# Designing a minibinder for a DUF1214 domain-containing protein

Target sequence: MDLYARERWFYQATLCSKRMFARNAGPGSIYMMSVKDNKGAFLNGSVNYKLNIPGPVPAGQFWSMTVYDVRNRSEVVTDQNKASLSSLNEKFQTNSDGSIDLYVGPDAPKGFEKQWIKTRPNEGWFTYFRIYGIKEDAVNGKWKLNDFEKL

Starting binder: SVFDKAMEFLDELNSIQKDLLSLLFSAKSIEEVEELREEAKEAFEDLKKDYKKFNKKNMPDEEELFEDFIESVDDVHEQLDELMKLKIKVLKKQ

Predicted structure:
């Protein structure tokens, strides 16, 4: 595939999927996108990352994180068959300070397979972190979403 | 490359959201939040204009492809505006 055709195809694939951008998360809900790590590099499917989520998340209902493939802007598809982690359906291990570590990358850290999303090597990805039933701590400075960091 | 530019637009959308959230956290009056709402409107309109110019310059026959990004900008703006309304409610309690 020549460079122009490859670039045009990728551009079309990354911008044509309406499903990756939820059209209405409901009243009092927000989502925050992550496209780069804490050092300003684009998120890479060949690299393992950690996201530290401070607790408590200001969610009156629940929160989730969904991983999207840059190429087609759709939820990642891997042999894990999983693109989302949710506080509604998951019991996450918590750190001593009440925070939660989520993992994204080609490999799960030992013991954290249930709070890990597999990615495809050599594919870029991004996330939406969604908070359902947003609470006042989201706007009073008590809570902030961190950046991904490379492991 | 065109891939790098597409990611830069997504990164810019994210950066606008993060910057506005930071300013929203720091706002101490309803007047400041209302000024921020106007700033948000302007920032998202400028991003959409830049994206439309990029598409016309680099893919003149592919205008349909930008609709998903434009919709994403509008979705982020709408969700952020709901947070600004929540901040106003919080400030009224003080």
């Amino acid at each position: 595939m020549d460079l122009y055709a490859r670039e045009r195809w990728f551009y079309q694939a990354t911008l044509c999927s309406k499903r990756m951008f939820a059209r209405n998360a409901g009243p009092g809900s927000i989502y925050m996108m992550s496209v780069k790590d804490n050092k300003g590099a684009f998120l890479n499917g060949s690299v393992n990352y950690k996201l530290n989520i401070p607790g408590p998340v200001p969610a009156g209902q629940f929160w989730s994180m969904t991983v999207y493939d840059v190429r087609n802007r759709s939820e990642v598809v891997t042999d894990q068959n999983k693109a989302s982690l949710s506080s509604l359906n998951e019991k996450f291990q918590t750190n001593s300070d009440g925070s939660i570590d989520l993992y994204v990358g080609p490999d799960a850290p030992k013991g954290f397979e249930k709070q890990w999303i597999k990615t495809r090597p050599n594919e870029g990805w991004f996330t939406y972190f969604r908070i359902y039933g947003i609470k006042e701590d989201a706007v009073n400075g008590k809570w902030k979403l961190n950046d991904f960091e490379k492991l | 490359s065109v891939f790098d530019k597409a990611m830069e637009f997504l990164d810019e959308l994210n950066s606008i959201q993060k910057d506005l959230l930071s300013l929203l956290f720091s706002a101490k009056s309803i007047e400041e939040v209302e000024e921020l709402r106007e700033e948000a409107k302007e920032a998202f309109e400028d991003l959409k204009k830049d994206y439309k110019k990029f598409n016309k310059k680099n893919m003149p026959d592919e205008e349909e492809l930008f609709e998903d990004f434009i919709e994403s900008v509008d979705d982020v703006h709408e969700q952020l505006d709901e947070l600004m309304k929540l901040k106003i409610k919080v400030l009224k309690k003080q």

Every structure and binding outcome here is a computed prediction, not a measurement.

## Step 1: F3Q/E62V

How does predicted binding shift, if at all, with F3Q/E62V in the binder?

Result: It barely moves, so the starting design remains the parent.

In helix 1, F3 rests against the target's F10. The loop residue E62 forms a salt bridge with target R8 and a hydrogen bond with Q12. Neither replacement keeps a steady contact and the binder repositions, which suggests these interactions are dispensable.

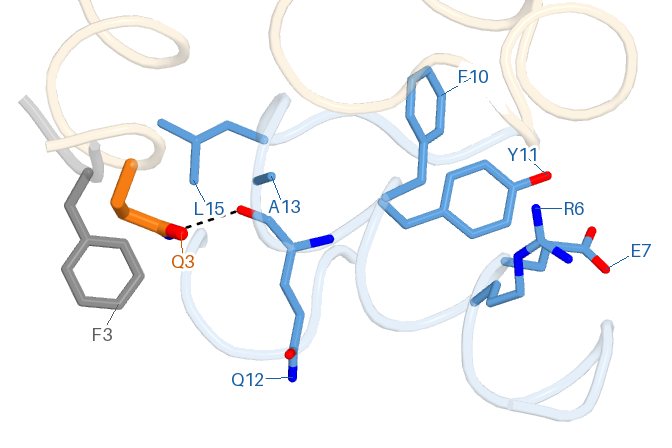
F3Q near target F10 and Y11, with the old side chain gray, the new one orange and target residues blue. Here and below, any dashes link polar atoms that lie close in one sampled model; only those that persist from model to model count as bonds in the text.

## Step 2: F25I/D75G

Is F25I/D75G likely to gain or lose affinity?

Result: It is predicted to gain, and becomes the parent.

F25 in helix 1 lies against target A138 and V139, while the smaller isoleucine keeps only V139. D75 in helix 3 grazes target A22, R23 and Y31, and glycine makes no steady contact. The binder's E62 also loses its salt bridge. These losses don't explain the gain, though removing a poorly paired charge at position 75 may help.

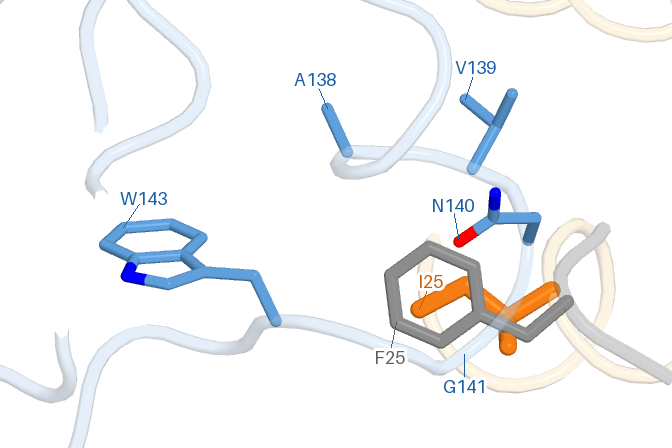
F25I beside target A138 and V139.

## Step 3: F3L/Q17V

Is F3L/Q17V a poorer binder than the parent?

Result: Yes, it is predicted to be poorer, and is dropped.

L3 reaches target F10, which the parent's F3 no longer holds. Further along helix 1, Q17 hydrogen-bonds to the backbone of target Y31, something a valine side chain cannot do. The binder's D11 also slips off target F42. The losses may outweigh the new nonpolar contact.

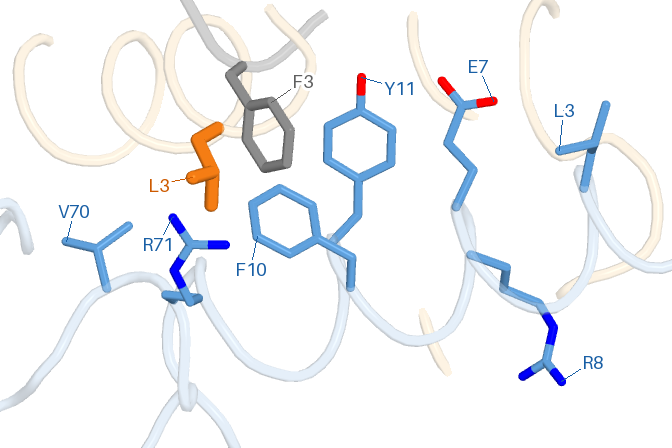
F3L near target F10 and Y11.

## Step 4: D11E/K18Q

Which way does predicted binding move with D11E/K18Q?

Result: It moves down, and the parent stays.

Two salt bridges from helix 1 disappear: binder D11 to target K36, and binder K18 to target D147. The longer E11 keeps its charge but only brushes K36 and leaves F42, while neutral Q18 just grazes target M33. The binder shifts toward target F10, Y11 and L15, apparently without making up the loss.

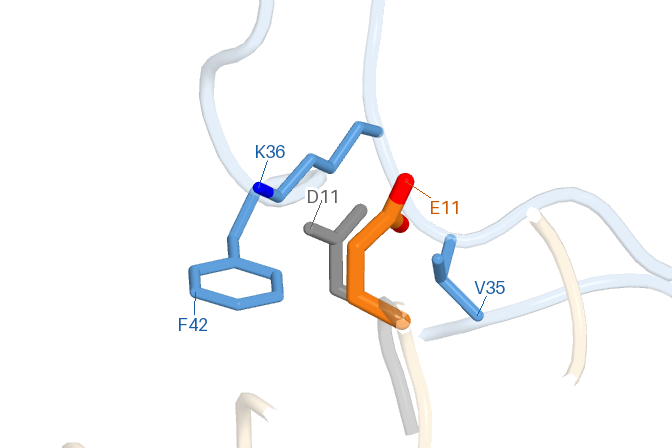
D11E beside target V35, K36 and F42.

## Step 5: M59L/L86G

Should we expect M59L/L86G to gain or lose affinity?

Result: A large loss is predicted, and the pair is discarded.

The loop residue M59 hardly reaches target R8, whereas L86 in helix 3 sits against target E136 and V139. Glycine removes that side chain and can loosen a helix, making it the likelier culprit. The variant has no reliable modelled placement, so its contacts can't be read.

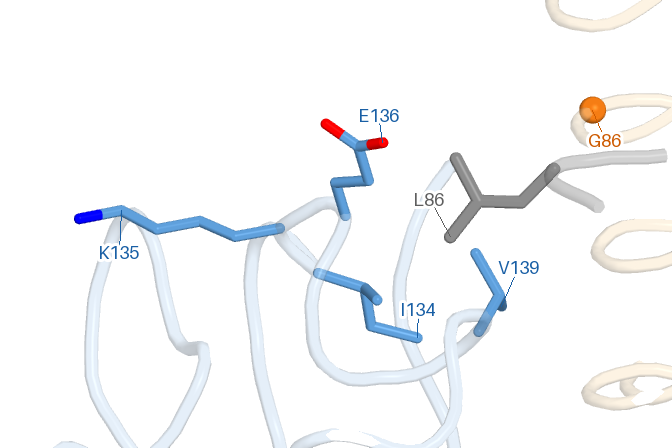
L86G with target I134, K135, E136 and V139.

## Step 6: Q79I/K87F

Does Q79I/K87F bind less well than the parent?

Result: Yes, far less well in the prediction, so the parent stands.

Both helix 3 residues combine packing with a hydrogen bond to the target's backbone, Q79 at Y31 and K87 at V139. Isoleucine and phenylalanine side chains can't make those bonds. That is a plausible cost, but the variant's position on the target is too uncertain to confirm it.

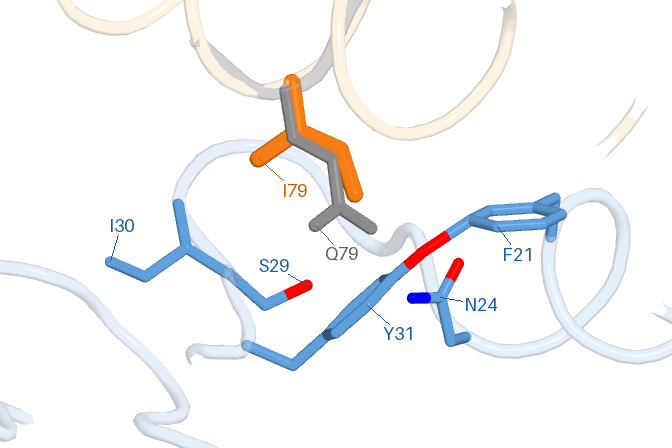
Q79I, overlaid on the parent's pose, near target I30 and Y31.

## Step 7: F3L/L83K

What happens to predicted binding with F3L/L83K?

Result: It falls sharply, and neither change is kept.

The binder shifts, and L3 meets target E7 and Y11. In helix 3, K83 touches the same target residues as the leucine it replaces, I30 and V139. Both are hydrophobic, so a charged side chain probably suits them poorly, although F3L may share the blame.

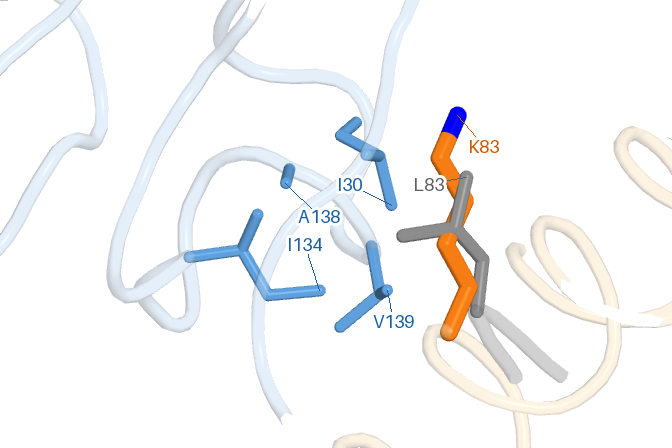
L83K among target I30, I134 and V139.

## Step 8: E71D/V76G

Is affinity likely to rise or fall with E71D/V76G?

Result: It is predicted to rise substantially, making this the new parent.

Both changes shorten side chains in helix 3. E71 pairs with target K18, while D71 forms its salt bridge with R19 instead. V76 leans on target Y31, which glycine only grazes.

Less bulk may let the helix settle differently. In the shifted pose, binder L65 and D68 engage target R73, the latter through a salt bridge, and binder L86 reaches target K135. The binder's Q17 gives up its hydrogen bond. Neither change can be credited alone.

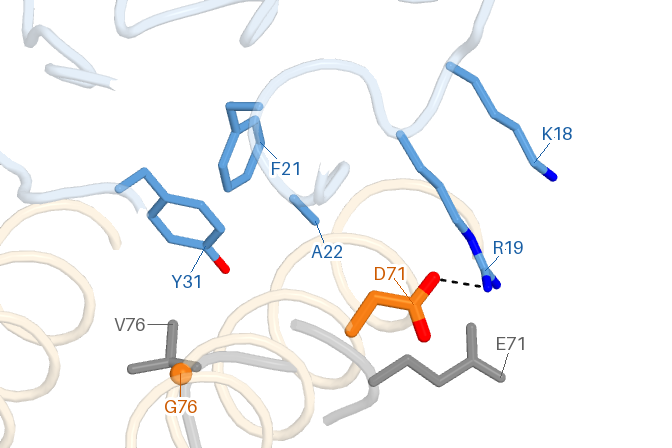
E71D/V76G near target K18, R19 and Y31.

## Step 9: D11A/I25F

Is D11A/I25F a weaker binder than the parent?

Result: No, it is predicted to be about equal, and the parent is retained.

A11 still touches target K36 and F42 but can't form a salt bridge. The binder's E8 pairs with K36 instead, perhaps compensating. F25 extends beyond target V139 to N140, G141 and K144, yet the wider contact comes with no net gain.

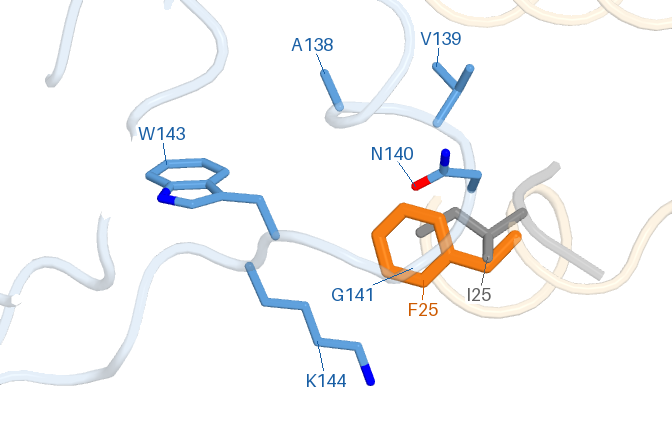
I25F beside target V139, N140, G141 and K144.

## Step 10: L21V/I25F

How does predicted binding respond to L21V/I25F?

Result: It drops steeply, and the variant is set aside.

L21 in helix 1 lightly touches target M32, A138 and V139, and the shorter valine loses them. F25 covers target A138, V139 and G141, while binder L10 loses target F126. Since I25F was tolerated in step 9, suspicion falls on L21V, perhaps because valine favors helices less than leucine does.

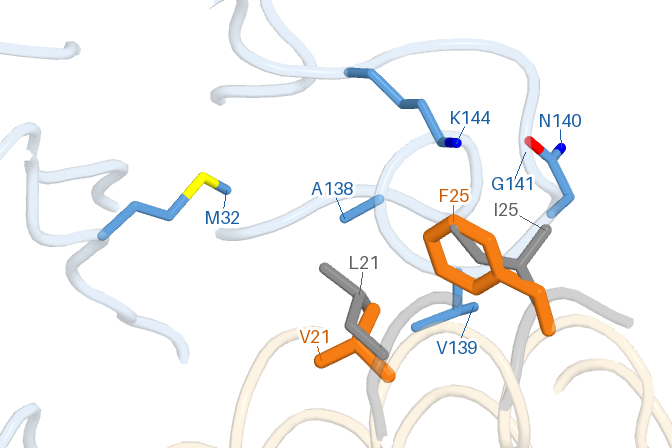
L21V/I25F near target M32, A138 and V139.

## Step 11: F3W/S72A

Would F3W/S72A gain or lose affinity?

Result: A gain is predicted, and it takes over as the parent.

F3 has no steady contact, and tryptophan only skims target R71 and R73. In helix 3, a loosely touching serine becomes an alanine seated against target F21. Alanine suits both a helix and an aromatic neighbor, though its share of the gain isn't isolated. Binder G75 and E82 gain hydrogen bonds to target Y31 and G28 respectively, while binder Q79 loses its bond to Y31.

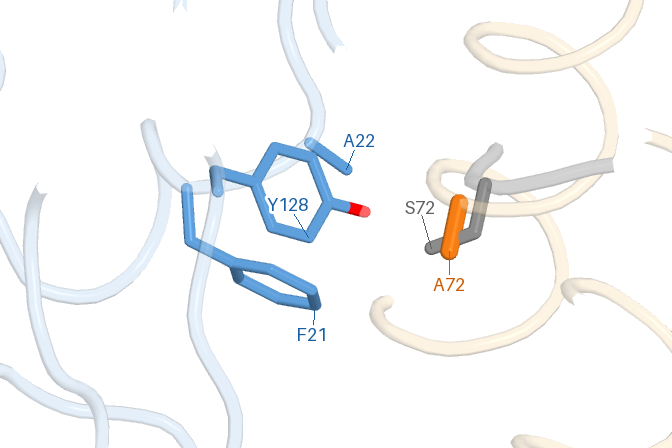
S72A beside target F21, A22 and Y128.

## Step 12: E82M/L83I

Does E82M/L83I fall short of the parent?

Result: Yes, its predicted binding is far weaker, so the parent holds.

M82 trades a hydrogen bond to the backbone of target G28 for contact with I30. Its neighbor I83 keeps target I30 but loses V139, and binder L86 loses target K135. Isoleucine branches closer to the backbone than leucine, so shape may matter here as well as hydrophobicity.

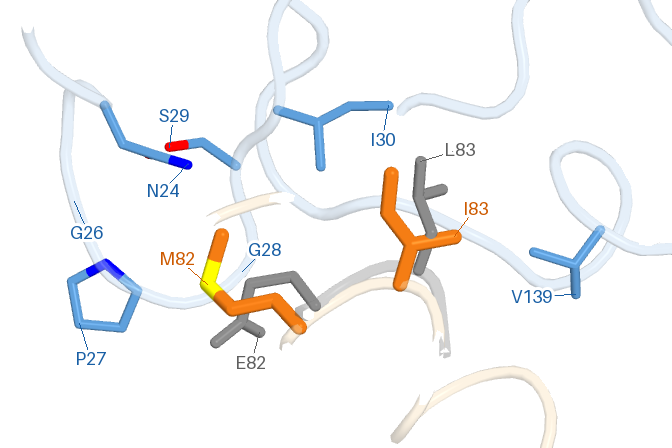
E82M/L83I near target G28, I30 and V139.

## Step 13: E64M/D71G

Where does E64M/D71G take predicted binding?

Result: Far downward, and both changes are dropped.

These helix 3 acids form salt bridges, E64 with target K18 and D71 with target R19. Their uncharged replacements merely brush target Y11 and F21. The binder moves, with its M7 leaving target V70 and its L10 leaving target M33 and V35. The charge pairs may help hold the whole binder in position.

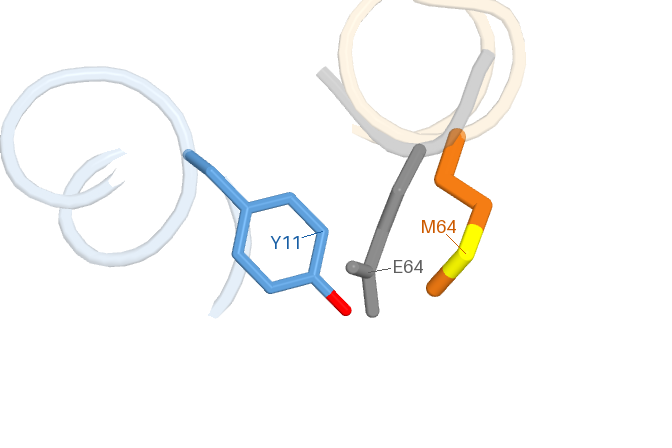
E64M near target Y11, with the parent overlaid on the variant's pose.

## Step 14: L10M/N14E

Is L10M/N14E likely to strengthen or weaken binding?

Result: It is predicted to weaken it greatly, and the parent stays.

L10 in helix 1 nestles against target M33, V35 and F126, with binder N14 also on M33. In the displaced variant, M10 only grazes target W9, Q12 and A13, and E14 has no steady partner. This nonpolar patch may prefer leucine's compact shape, resist a nearby charge, or both.

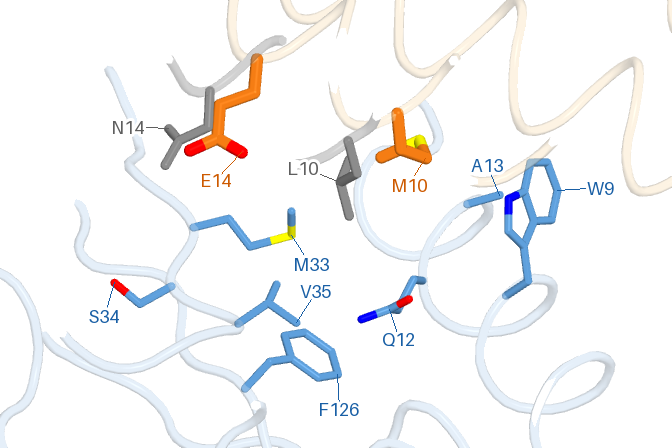
L10M/N14E with target M33, V35 and F126.

## Step 15: L65M/E67Q

Is L65M/E67Q poorer than the parent at binding?

Result: Yes, it is predicted to be poorer, and is not kept.

In helix 3, methionine preserves position 65's contact with target R73, but neutral Q67 loses the salt bridge to target R19. The bridges from binder E64 and D71 vanish too, suggesting that these acids work as a group.

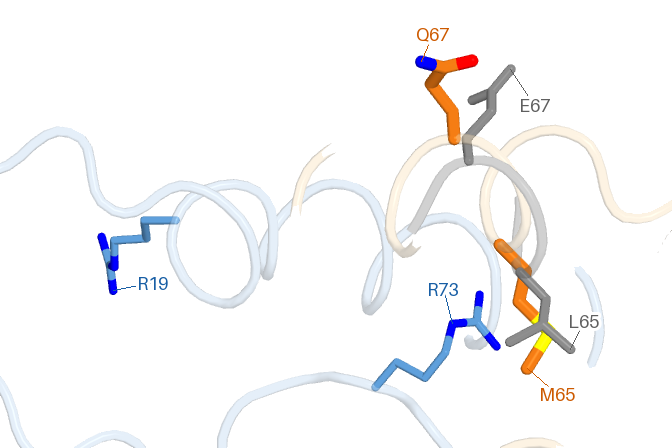
L65M/E67Q beside target R19 and R73.

## Step 16: M7F/A72S

How does predicted binding change with M7F/A72S?

Result: It declines sharply, leaving the parent in place.

M7 in helix 1 lies against target F42 and V70. Phenylalanine keeps F42 but swaps V70 for F10 and Y11, while S72 leaves target F21 to hydrogen-bond with the backbone of C16. As the binder shifts, its L10 loses its hydrophobic patch. The rigid ring may fit less well than flexible methionine, and restoring serine may add to the cost.

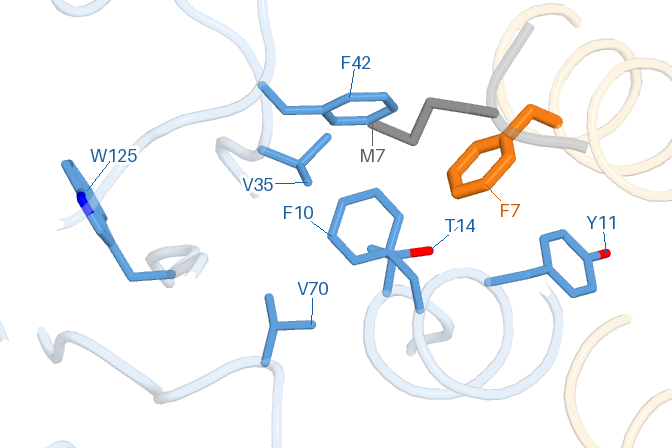
M7F near target F10, Y11, F42 and V70.

## Step 17: L10A/D68S

Should L10A/D68S gain or lose affinity?

Result: It is expected to lose heavily, and is discarded.

Binder A10 no longer reaches target M33, V35 or F126. S68 gives up both the contact with target F21 and the salt bridge with R73. The pose shifts, and binder D11 loses target K36 and F42. Trimming these side chains probably removes an anchor from each of helices 1 and 3.

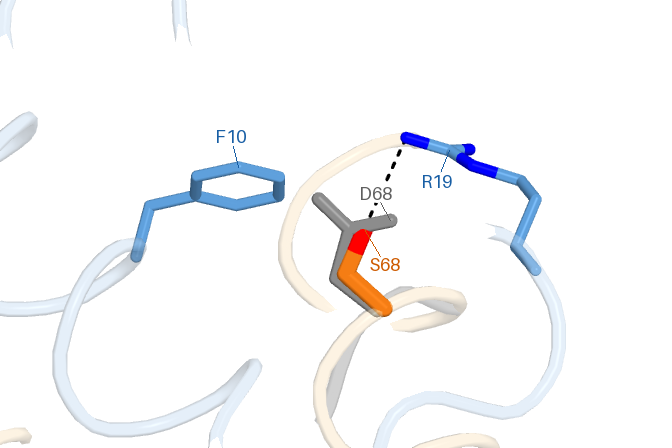
D68S near target F10 and R19, with the parent overlaid on the variant's pose.

## Step 18: K18E/E82M

Is K18E/E82M a weaker binder than the parent?

Result: Yes, much weaker by prediction, so the parent remains.

Reversing the charge of binder K18 breaks its salt bridge with target D147 and may introduce repulsion. M82 touches target G28 and I30 but forfeits the hydrogen bond. The binder shifts, pulling its M7 off target F42 and V70.

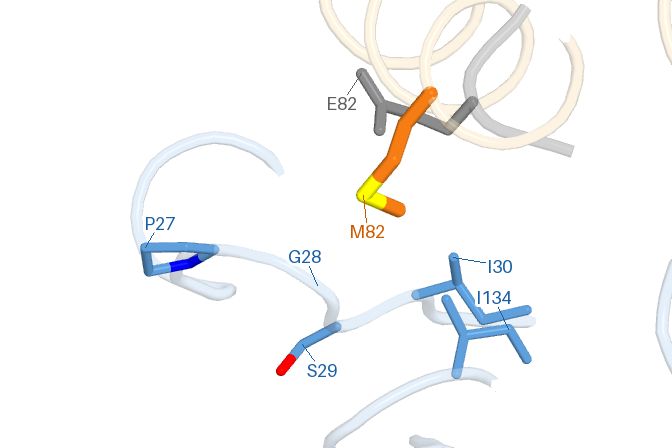
E82M beside target G28 and I30.

## What this target wants from a binder

The best design comes from step 11. It carries F3W/F25I/E71D/S72A/D75G/V76G and is predicted to bind far better than the start, with a confidently modelled interface.

Final binder: SVWDKAMEFLDELNSIQKDLLSLLISAKSIEEVEELREEAKEAFEDLKKDYKKFNKKNMPDEEELFEDFIDAVDGGHEQLDELMKLKIKVLKKQ

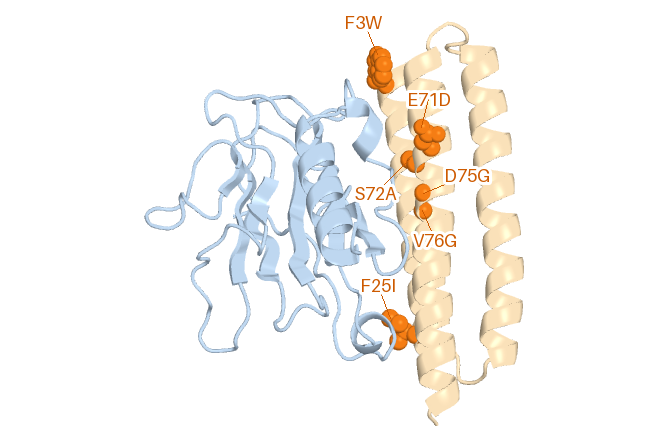
The final complex, with the target pale blue, the binder pale orange and side chains that differ from the start as orange spheres.

Because changes came in pairs, preferences at single positions are inferences. On binder helix 1, the predictions favor hydrophobic M7 against target F42 and V70, L10 against target M33, V35 and F126, and a positive K18 opposite target D147. Binder D11 pairs with target K36, though it appears replaceable.

On helix 3, they favor acids at binder positions 64, 67, 68 and 71, facing the target's K18, R19 and R73. Small residues follow: A72 against target F21, then G75 and G76, whose backbones hydrogen-bond to target Y31. Binder L83 and L86 cover the target surface around I30, I134 and V139, flanked by polar Q79, E82 and K87.

The predictions discourage removing or reversing the charges on helix 3 and at binder position 18, shrinking or reshaping the binder's leucines at 10, 21, 83 and 86, placing charge against hydrophobic patches, and trading backbone hydrogen-bond partners for nonpolar bulk.